Student: How does a nanobody grip a site where acidic side chains crowd beside aromatic rings and a lysine-bearing loop? The target is phosphoribosyl-ATP pyrophosphatase from a Rhodospirillaceae bacterium.

Target sequence: MKHRLDELFDTIREKKSANPKISYTAKLLKSGTGTIAQKVGEEAVETIIEAVSGRQKQLVNESVDLLYHLMVLWVDSDIKLQNIWDEIDRRASKSGIEEKANRGEKKL

Starting nanobody: QVQLQESGGGLVQPGGSLRLSCAASGSGLKKYTFGWYRQPPGKQREWVATIDSDGDTDYADSVKGRFAISRDNAKNTVYLQMNDLKPEDTAVYYCNAIYSLLTSWGQGTQVTVSS

Co-folded model of the target and the binder:
């Protein structure tokens, strides 16, 4: 069974060929990298505002919008979701290897 | 969540004019793209016009030059000015609002153009 984030990513990719006159995602994907990146920045700021204001439900909403727009940016840049997971795994594995090699002297 | 309510429909003669209103409520309304769609009798719903958060507009070819979409962010209202109405414009008109994964629809308002 696919993770919900994998399903979201696939849905966004499918919208590349959808009608931009009626699909928000399709229009965003045709608008260019600069516009997409601006939306990521805007949602990041809104997420911060809700977090520091303590508005938990609104923070969830803005977090979903931030994740969505970041995934649109990945699709626009021809990044696959697996590329993101692989980089996370690489960093987690390297940290584990380094910690074992540095046993006895904790610098990290 | 955005909630939408259309108004301003009615019966009008060919060549006449109507202005539809779409009252929006909810949070974050300024970031939404709003649109007007219509469903003619016995047909599927079709796109009419769109206005994005920057105020940029787009129109279906069948209504260009006759219809104008606008938004008033202070009143949270979207308008569709319809001029030079034709019998083919007879439909239920719907307002929608879209942003990210969110799509909201109004309940519709009937426009009938009949001589």
């Amino acid at each position: 069974m696919k993770h919900r984030l994998d399903e979201l990513f696939d849905t966004i990719r499918e919208k590349k060929s959808a009608n931009p006159k009626i699909s928000y995602t399709a229009k965003l994907l045709k608008s260019g990298t600069g516009t997409i990146a601006q939306k990521v920045g805007e949602e990041a700021v809104e997420t911060i505002i809700e977090a520091v204001s303590g508005r938990q439900k609104q923070l969830v909403n803005e977090s979903v919008d931030l994740l969505y727009h970041l995934m649109v940016l990945w699709v626009d840049s021809d990044i696959k979701l697996q590329n993101i997971w692989d980089e996370i795994d690489r960093r987690a594995s390297k940290s584990g290897i380094e910690e074992k090699a540095n046993r006895g002297e904790k610098k990290l | 969540q955005v909630q939408l309510q259309e108004s301003g429909g009615g019966l009008v003669q060919p060549g006449g004019s109507l202005r539809l209103s779409c009252a929006a409520s909810g949070s974050g309304l300024k970031k939404y793209t709003f649109g007007w769609y219509r469903q003619p009798p016995g047909k599927q719903r079709e796109w009419v016009a769109t206005i994005d958060s920057d105020g940029d507009t787009d129109y279906a070819d069948s209504v260009k030059g006759r219809f104008a979409i606008s938004r008033d962010n202070a009143k949270n209202t979207v308008y569709l000015q319809m001029n030079d109405l034709k019998p083919e414009d007879t439909a239920v008109y719907y307002c929608n609002a879209i942003y990210s994964l969110l799509t909201s629809w109004g309940q519709g308002t009937q426009v009938t153009v009949s001589s």

Tutor: Burying those charges costs water contacts, so a binder must compensate while also fitting the rings. All structures and effects here are computed, with no experiment to confirm them. Numbering runs sequentially along each chain, without an antibody scheme. Every swap is in the binder, and each step is compared with the incumbent, the best design so far.

Student: What happens with K31H in CDR1 and Y99N in CDR3?

Tutor: Predicted affinity falls sharply. Lys31 forms salt bridges with the target's Glu46, Glu62 and Asp65. Tyr99 lies against its Tyr24, Asp65 and His69 and hydrogen-bonds to its Glu43. The variant has no reliable pose, and either loss could be responsible.

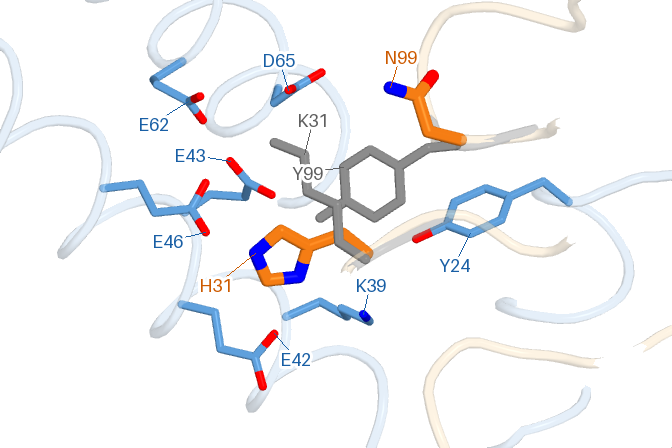
K31H and Y99N, laid onto the earlier pose near Tyr24, Glu43, Glu46, Glu62 and Asp65, with old side chains gray, new ones orange and target residues blue. Only one of the repeated predictions is pictured each time, with dashes for its possible hydrogen bonds; a bond that most other predictions lack is treated as absent in the text.

Student: And K31H with S100M in CDR3?

Tutor: The predicted effect is strongly negative, with no trustworthy pose. Ser100 hydrogen-bonds to the target's Asp65 and touches its Tyr68. Methionine may be too bulky, but mostly neutral histidine could also weaken Lys31's charge pairing.

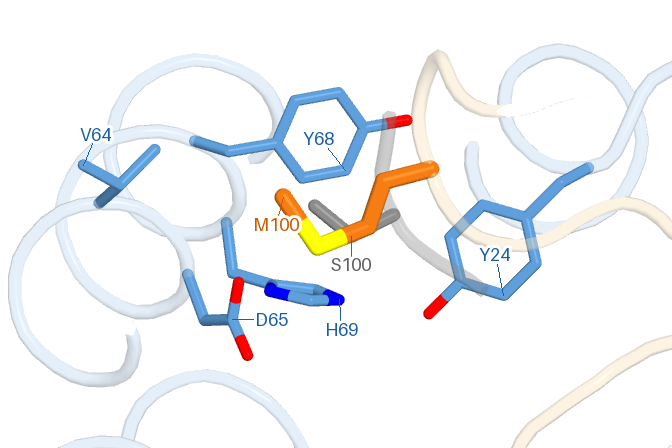
S100M beside the target's Tyr24, Asp65, Tyr68 and His69.

Student: What about Y99H with S100R?

Tutor: That is predicted to be damaging. Arginine might suit the target's acids in principle, but the pose is too uncertain to show what replaces the tyrosine and serine contacts.

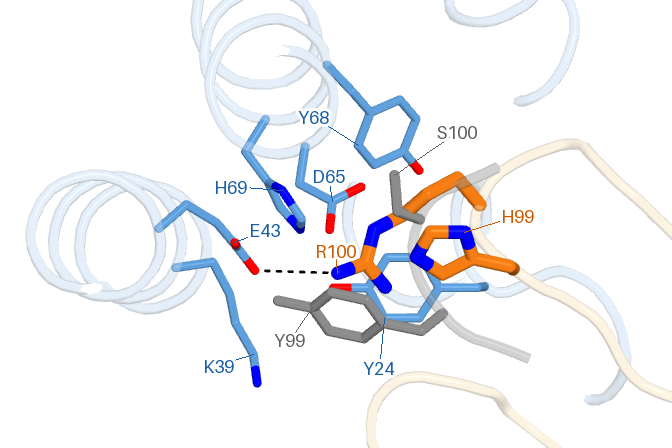
Y99H and S100R near the target's Tyr24, Glu43, Asp65 and Tyr68.

Student: How do I98L and S100A, both in CDR3, fare?

Tutor: Predicted affinity rises, making this the incumbent. Ile98 rested on the target's Tyr24, whereas Leu98 only grazes it and Ile22. Ala100 gives up the hydrogen bond to Asp65 but stays against Tyr68, and the binder's Leu101 now reaches the target's Thr11. These contacts don't clearly explain the gain.

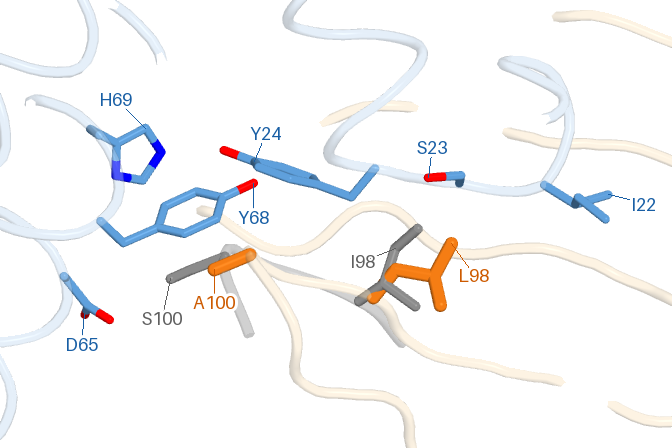
I98L and S100A with the target's Ile22, Tyr24, Asp65 and Tyr68.

Student: Suppose we make A100V.

Tutor: The predicted effect is very negative. Alanine fits against the target's Tyr68, while valine yields no dependable pose. Its branched side chain probably needs more room.

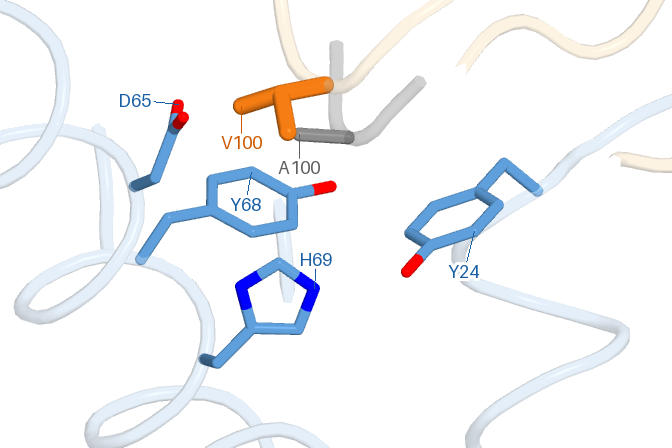
A100V near the target's Tyr24, Asp65, Tyr68 and His69.

Student: What of K31D with Y99I?

Tutor: Together they are predicted to be severely damaging, and the pose is unresolved. The incumbent's Lys31 pairs with the target's Glu43, Glu46, Glu62 and Asp65, which should repel an aspartate. Tyr99's ring also disappears, so the blame can't be divided.

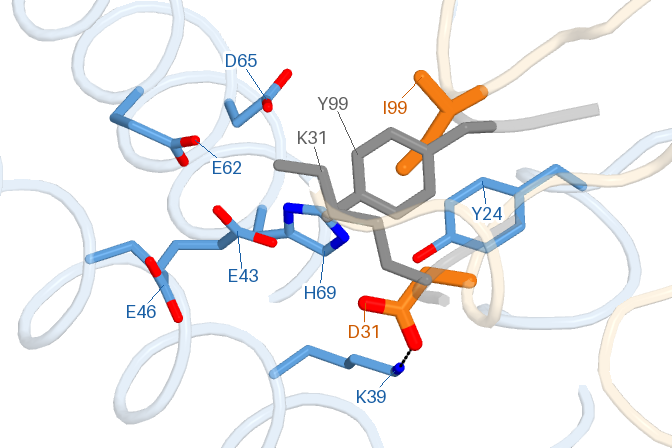
K31D and Y99I with the target's Tyr24, Glu43, Glu46, Glu62 and Asp65.

Student: And Y99L alone?

Tutor: Predicted affinity falls steeply, leaving no credible pose. Leucine is hydrophobic but presumably cannot replace a broad, flat ring against the target's Tyr24 and His69.

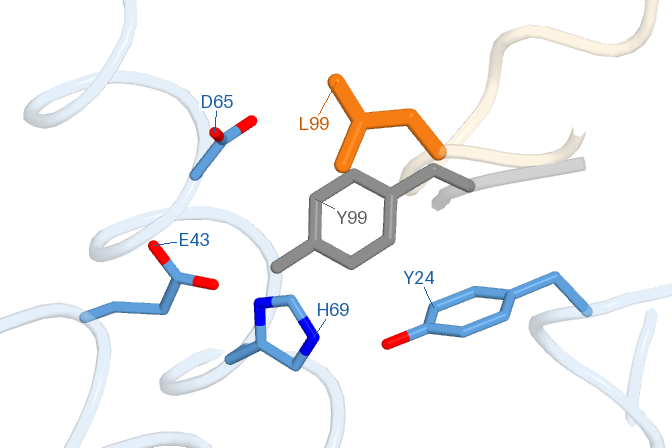
Y99L beside the target's Tyr24, Glu43, Asp65 and His69.

Student: What does Y99E do?

Tutor: It has a large negative predicted effect. The placement is uncertain, but glutamate removes the ring and would bring like charge toward the target's Glu43 and Asp65.

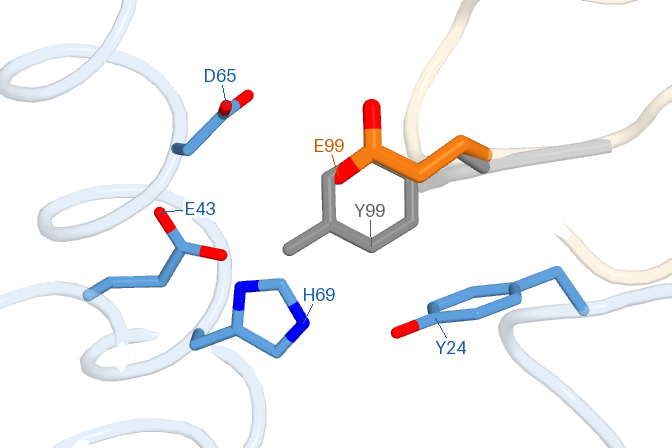
Y99E laid onto the earlier pose, near the target's Tyr24, Glu43, Asp65 and His69.

Student: How about L98D with L101N in CDR3?

Tutor: The pair is predicted to be advantageous and is carried forward. Where Leu98 made glancing contact, Asp98 hydrogen-bonds to the backbone of the target's Tyr24. Asn101 keeps leucine's contact with Tyr68 and trades Thr11 for Leu8.

Elsewhere, the binder's Tyr99 gains a hydrogen bond to Asp65, its Tyr37 leaves Ile22, and its Asp58 merely touches Lys21 instead of forming a salt bridge. A carboxylate accepting a backbone hydrogen bond plausibly helps, but neither swap is isolated.

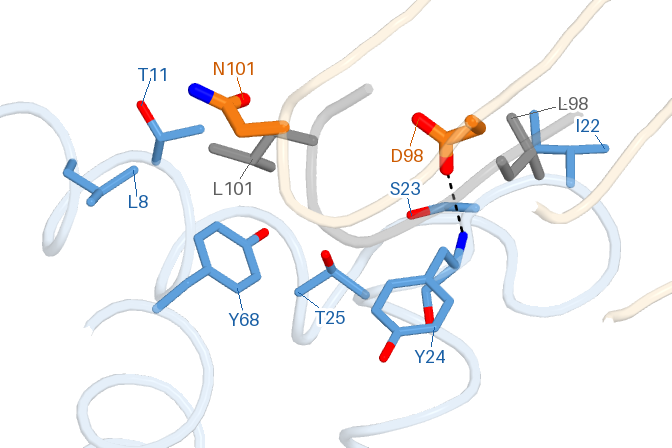
L98D and L101N with the target's Leu8, Thr11, Tyr24 and Tyr68.

Student: What comes of Y99H with N101L?

Tutor: Predicted affinity falls a long way. His99 retains the target's Tyr24 and the hydrogen bond to Asp65, but loses His69 and Glu43. Leu101 exchanges Leu8 for Thr11 and Lys15, keeping Tyr68. The smaller ring may fill its space poorly, though the leucine could contribute.

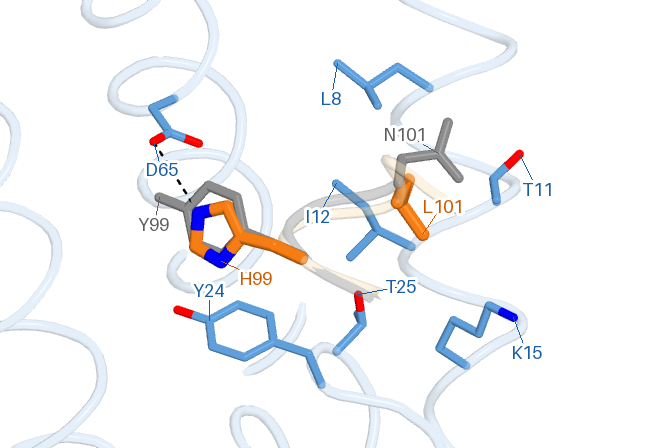
Y99H and N101L near the target's Thr11, Lys15, Tyr24 and Asp65.

Student: And A100V on this incumbent?

Tutor: It is predicted to be highly damaging here too. Valine touches the target's Tyr68 just as alanine does, so the contacts don't explain it. Crowding remains a reasonable guess.

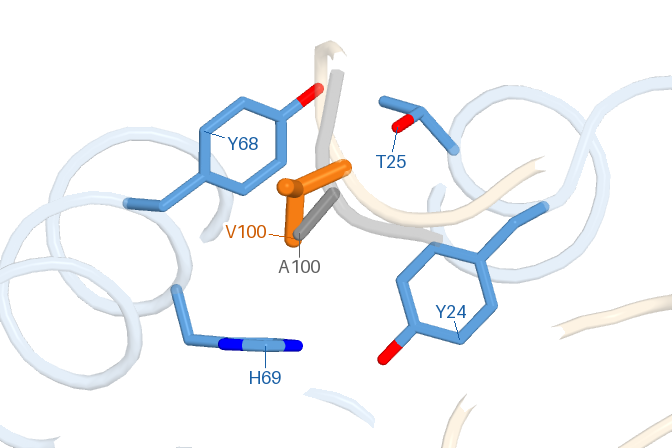
A100V beside the target's Tyr24, Thr25, Tyr68 and His69.

Student: What about T33L in CDR1?

Tutor: The predicted effect is positive, and Leu33 joins the incumbent. Threonine only brushed the target's Tyr24, while leucine lies along Ile22, Ser23 and Tyr24. The binder's Asp52 also settles against the target's Lys27. Leucine's longer reach seems to fill a gap.

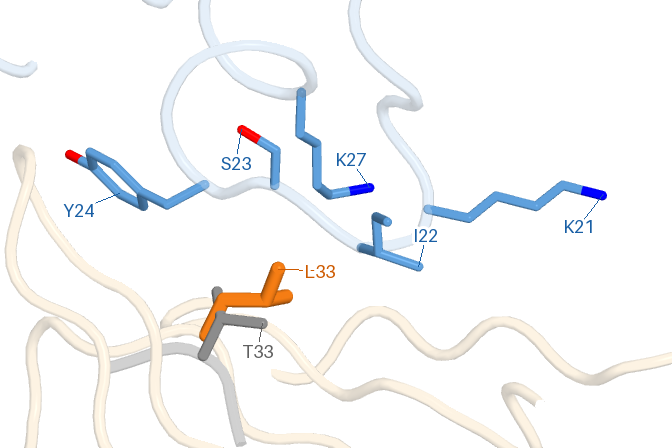
T33L with the target's Ile22, Ser23, Tyr24 and Lys27.

Student: How does A100F with N101A do?

Tutor: Predicted affinity falls heavily. Phe100 extends beyond the target's Tyr68 to Leu8 and Val64, but Ala101 loses asparagine's hold on Leu8 and Tyr68. The binder's Tyr99 also loses its bond to Glu43. The added bulk may displace the loop, or the shortened neighbor may be the cost.

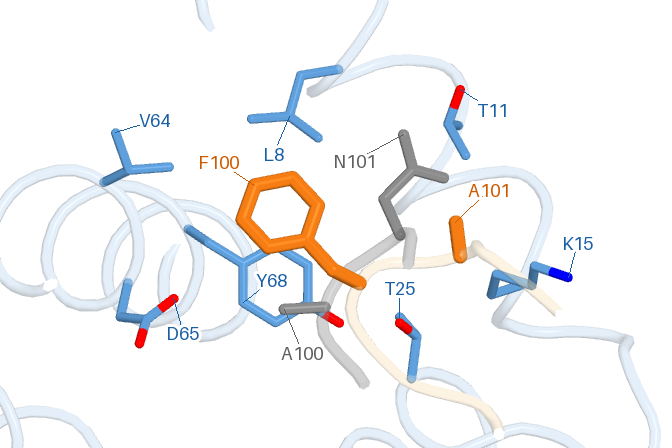
A100F and N101A near the target's Leu8, Val64, Asp65 and Tyr68.

Student: And L33R?

Tutor: Its predicted effect is negative. Arginine hydrogen-bonds to the target's backbone at Pro20, Lys21 and Ser23 and still touches Tyr24. However, it gives up Ile22 and brings positive charge close to Lys27, which probably outweighs the new bonds.

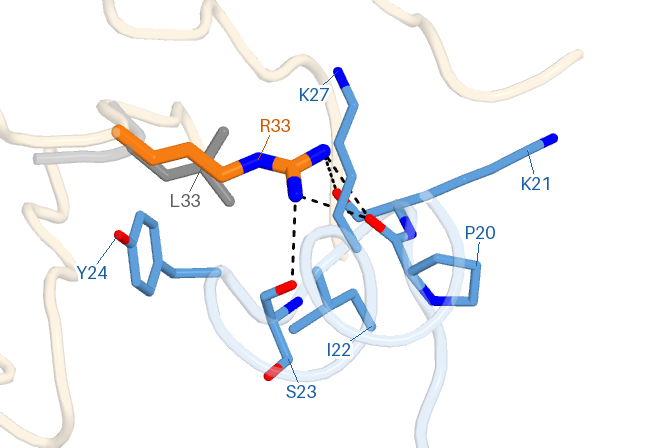
L33R along the target's Pro20, Lys21, Ser23, Tyr24 and Lys27.

Student: What happens with D98E and Y99R?

Tutor: They are predicted to be very damaging. Glu98 keeps the backbone bond to the target's Tyr24 and also leans on that residue. Arg99 forms a salt bridge with Asp65 but abandons Tyr24, His69 and Glu43, and the binder's Leu33 slips off Ile22. Losing the ring is the likelier cause.

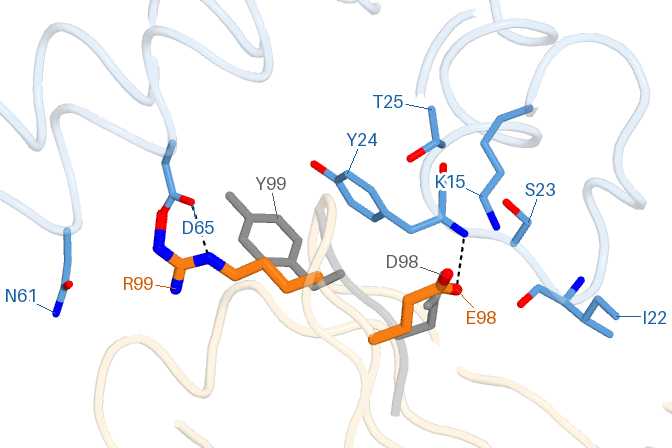
D98E and Y99R near the target's Ile22, Tyr24 and Asp65.

Student: What about G55D in CDR2 with Y99F?

Tutor: The pair is predicted to be tolerated, with little change, so the incumbent stays. Neither glycine nor aspartate at 55 makes lasting contact. Phe99 keeps the target's Tyr24, Asp65 and His69 without the hydrogen bond to Glu43, suggesting that the ring matters more than the hydroxyl.

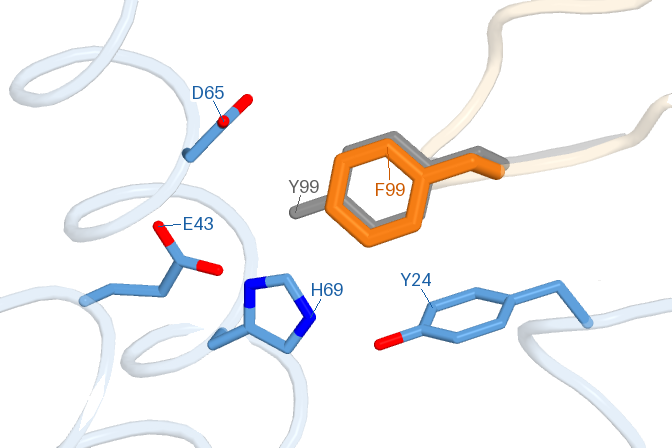
Y99F with the target's Tyr24, Glu43, Asp65 and His69.

Student: And L33I?

Tutor: Predicted affinity falls sharply. Isoleucine touches the target's Tyr24 but misses Ile22 and Ser23. Like threonine, it branches next to the backbone, which may keep it from following the target's loop.

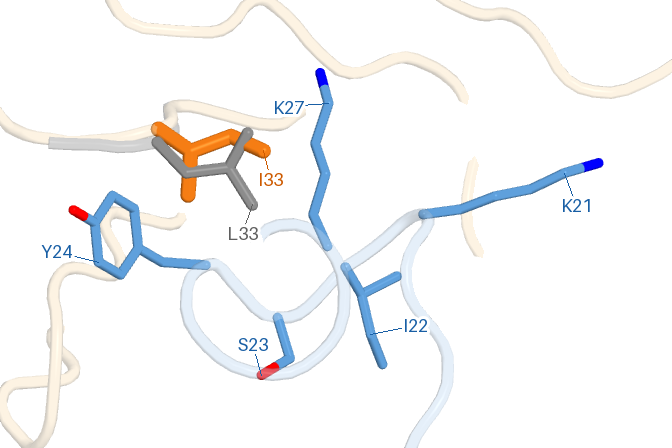
L33I beside the target's Ile22, Ser23 and Tyr24.

Student: Which design comes out best overall?

Tutor: The one carrying T33L, I98D, S100A and L101N relative to the start. Its predicted affinity is far higher, and its interface is modelled with confidence.

Final nanobody: QVQLQESGGGLVQPGGSLRLSCAASGSGLKKYLFGWYRQPPGKQREWVATIDSDGDTDYADSVKGRFAISRDNAKNTVYLQMNDLKPEDTAVYYCNADYANLTSWGQGTQVTVSS

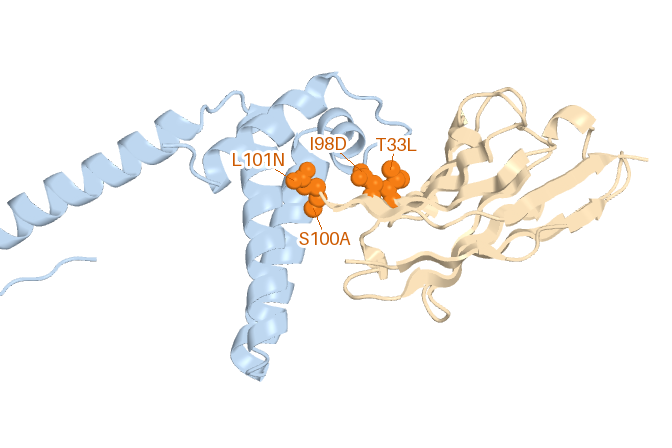
The final complex, with the target pale blue, the binder pale orange and side chains that differ from the start as orange spheres.

Student: So what does this target want from a binder?

Tutor: The predictions favor a six-membered aromatic ring at binder position 99, against the target's Tyr24, Asp65 and His69. They favor a small residue at 100 beside Tyr68, and leucine at 33 along Ile22 to Tyr24. Aspartate at 98 bonds to the Tyr24 backbone, and asparagine at 101 meets Leu8 and Tyr68, though their benefit appears only jointly. Lysine at 31 complements the target's acidic cluster, but is never swapped alone.

Around this core, the binder's Tyr37 and Trp47 cover the target's Ile22, its Thr50 bonds to the Lys21 backbone, and its Asp52 pairs with Lys27.

The predictions argue against aliphatic or charged residues at 99, valine and probably anything larger at 100, isoleucine or arginine at 33, and probably losing the positive charge at 31. At this site, a matching shape appears to count for more than extra contacts.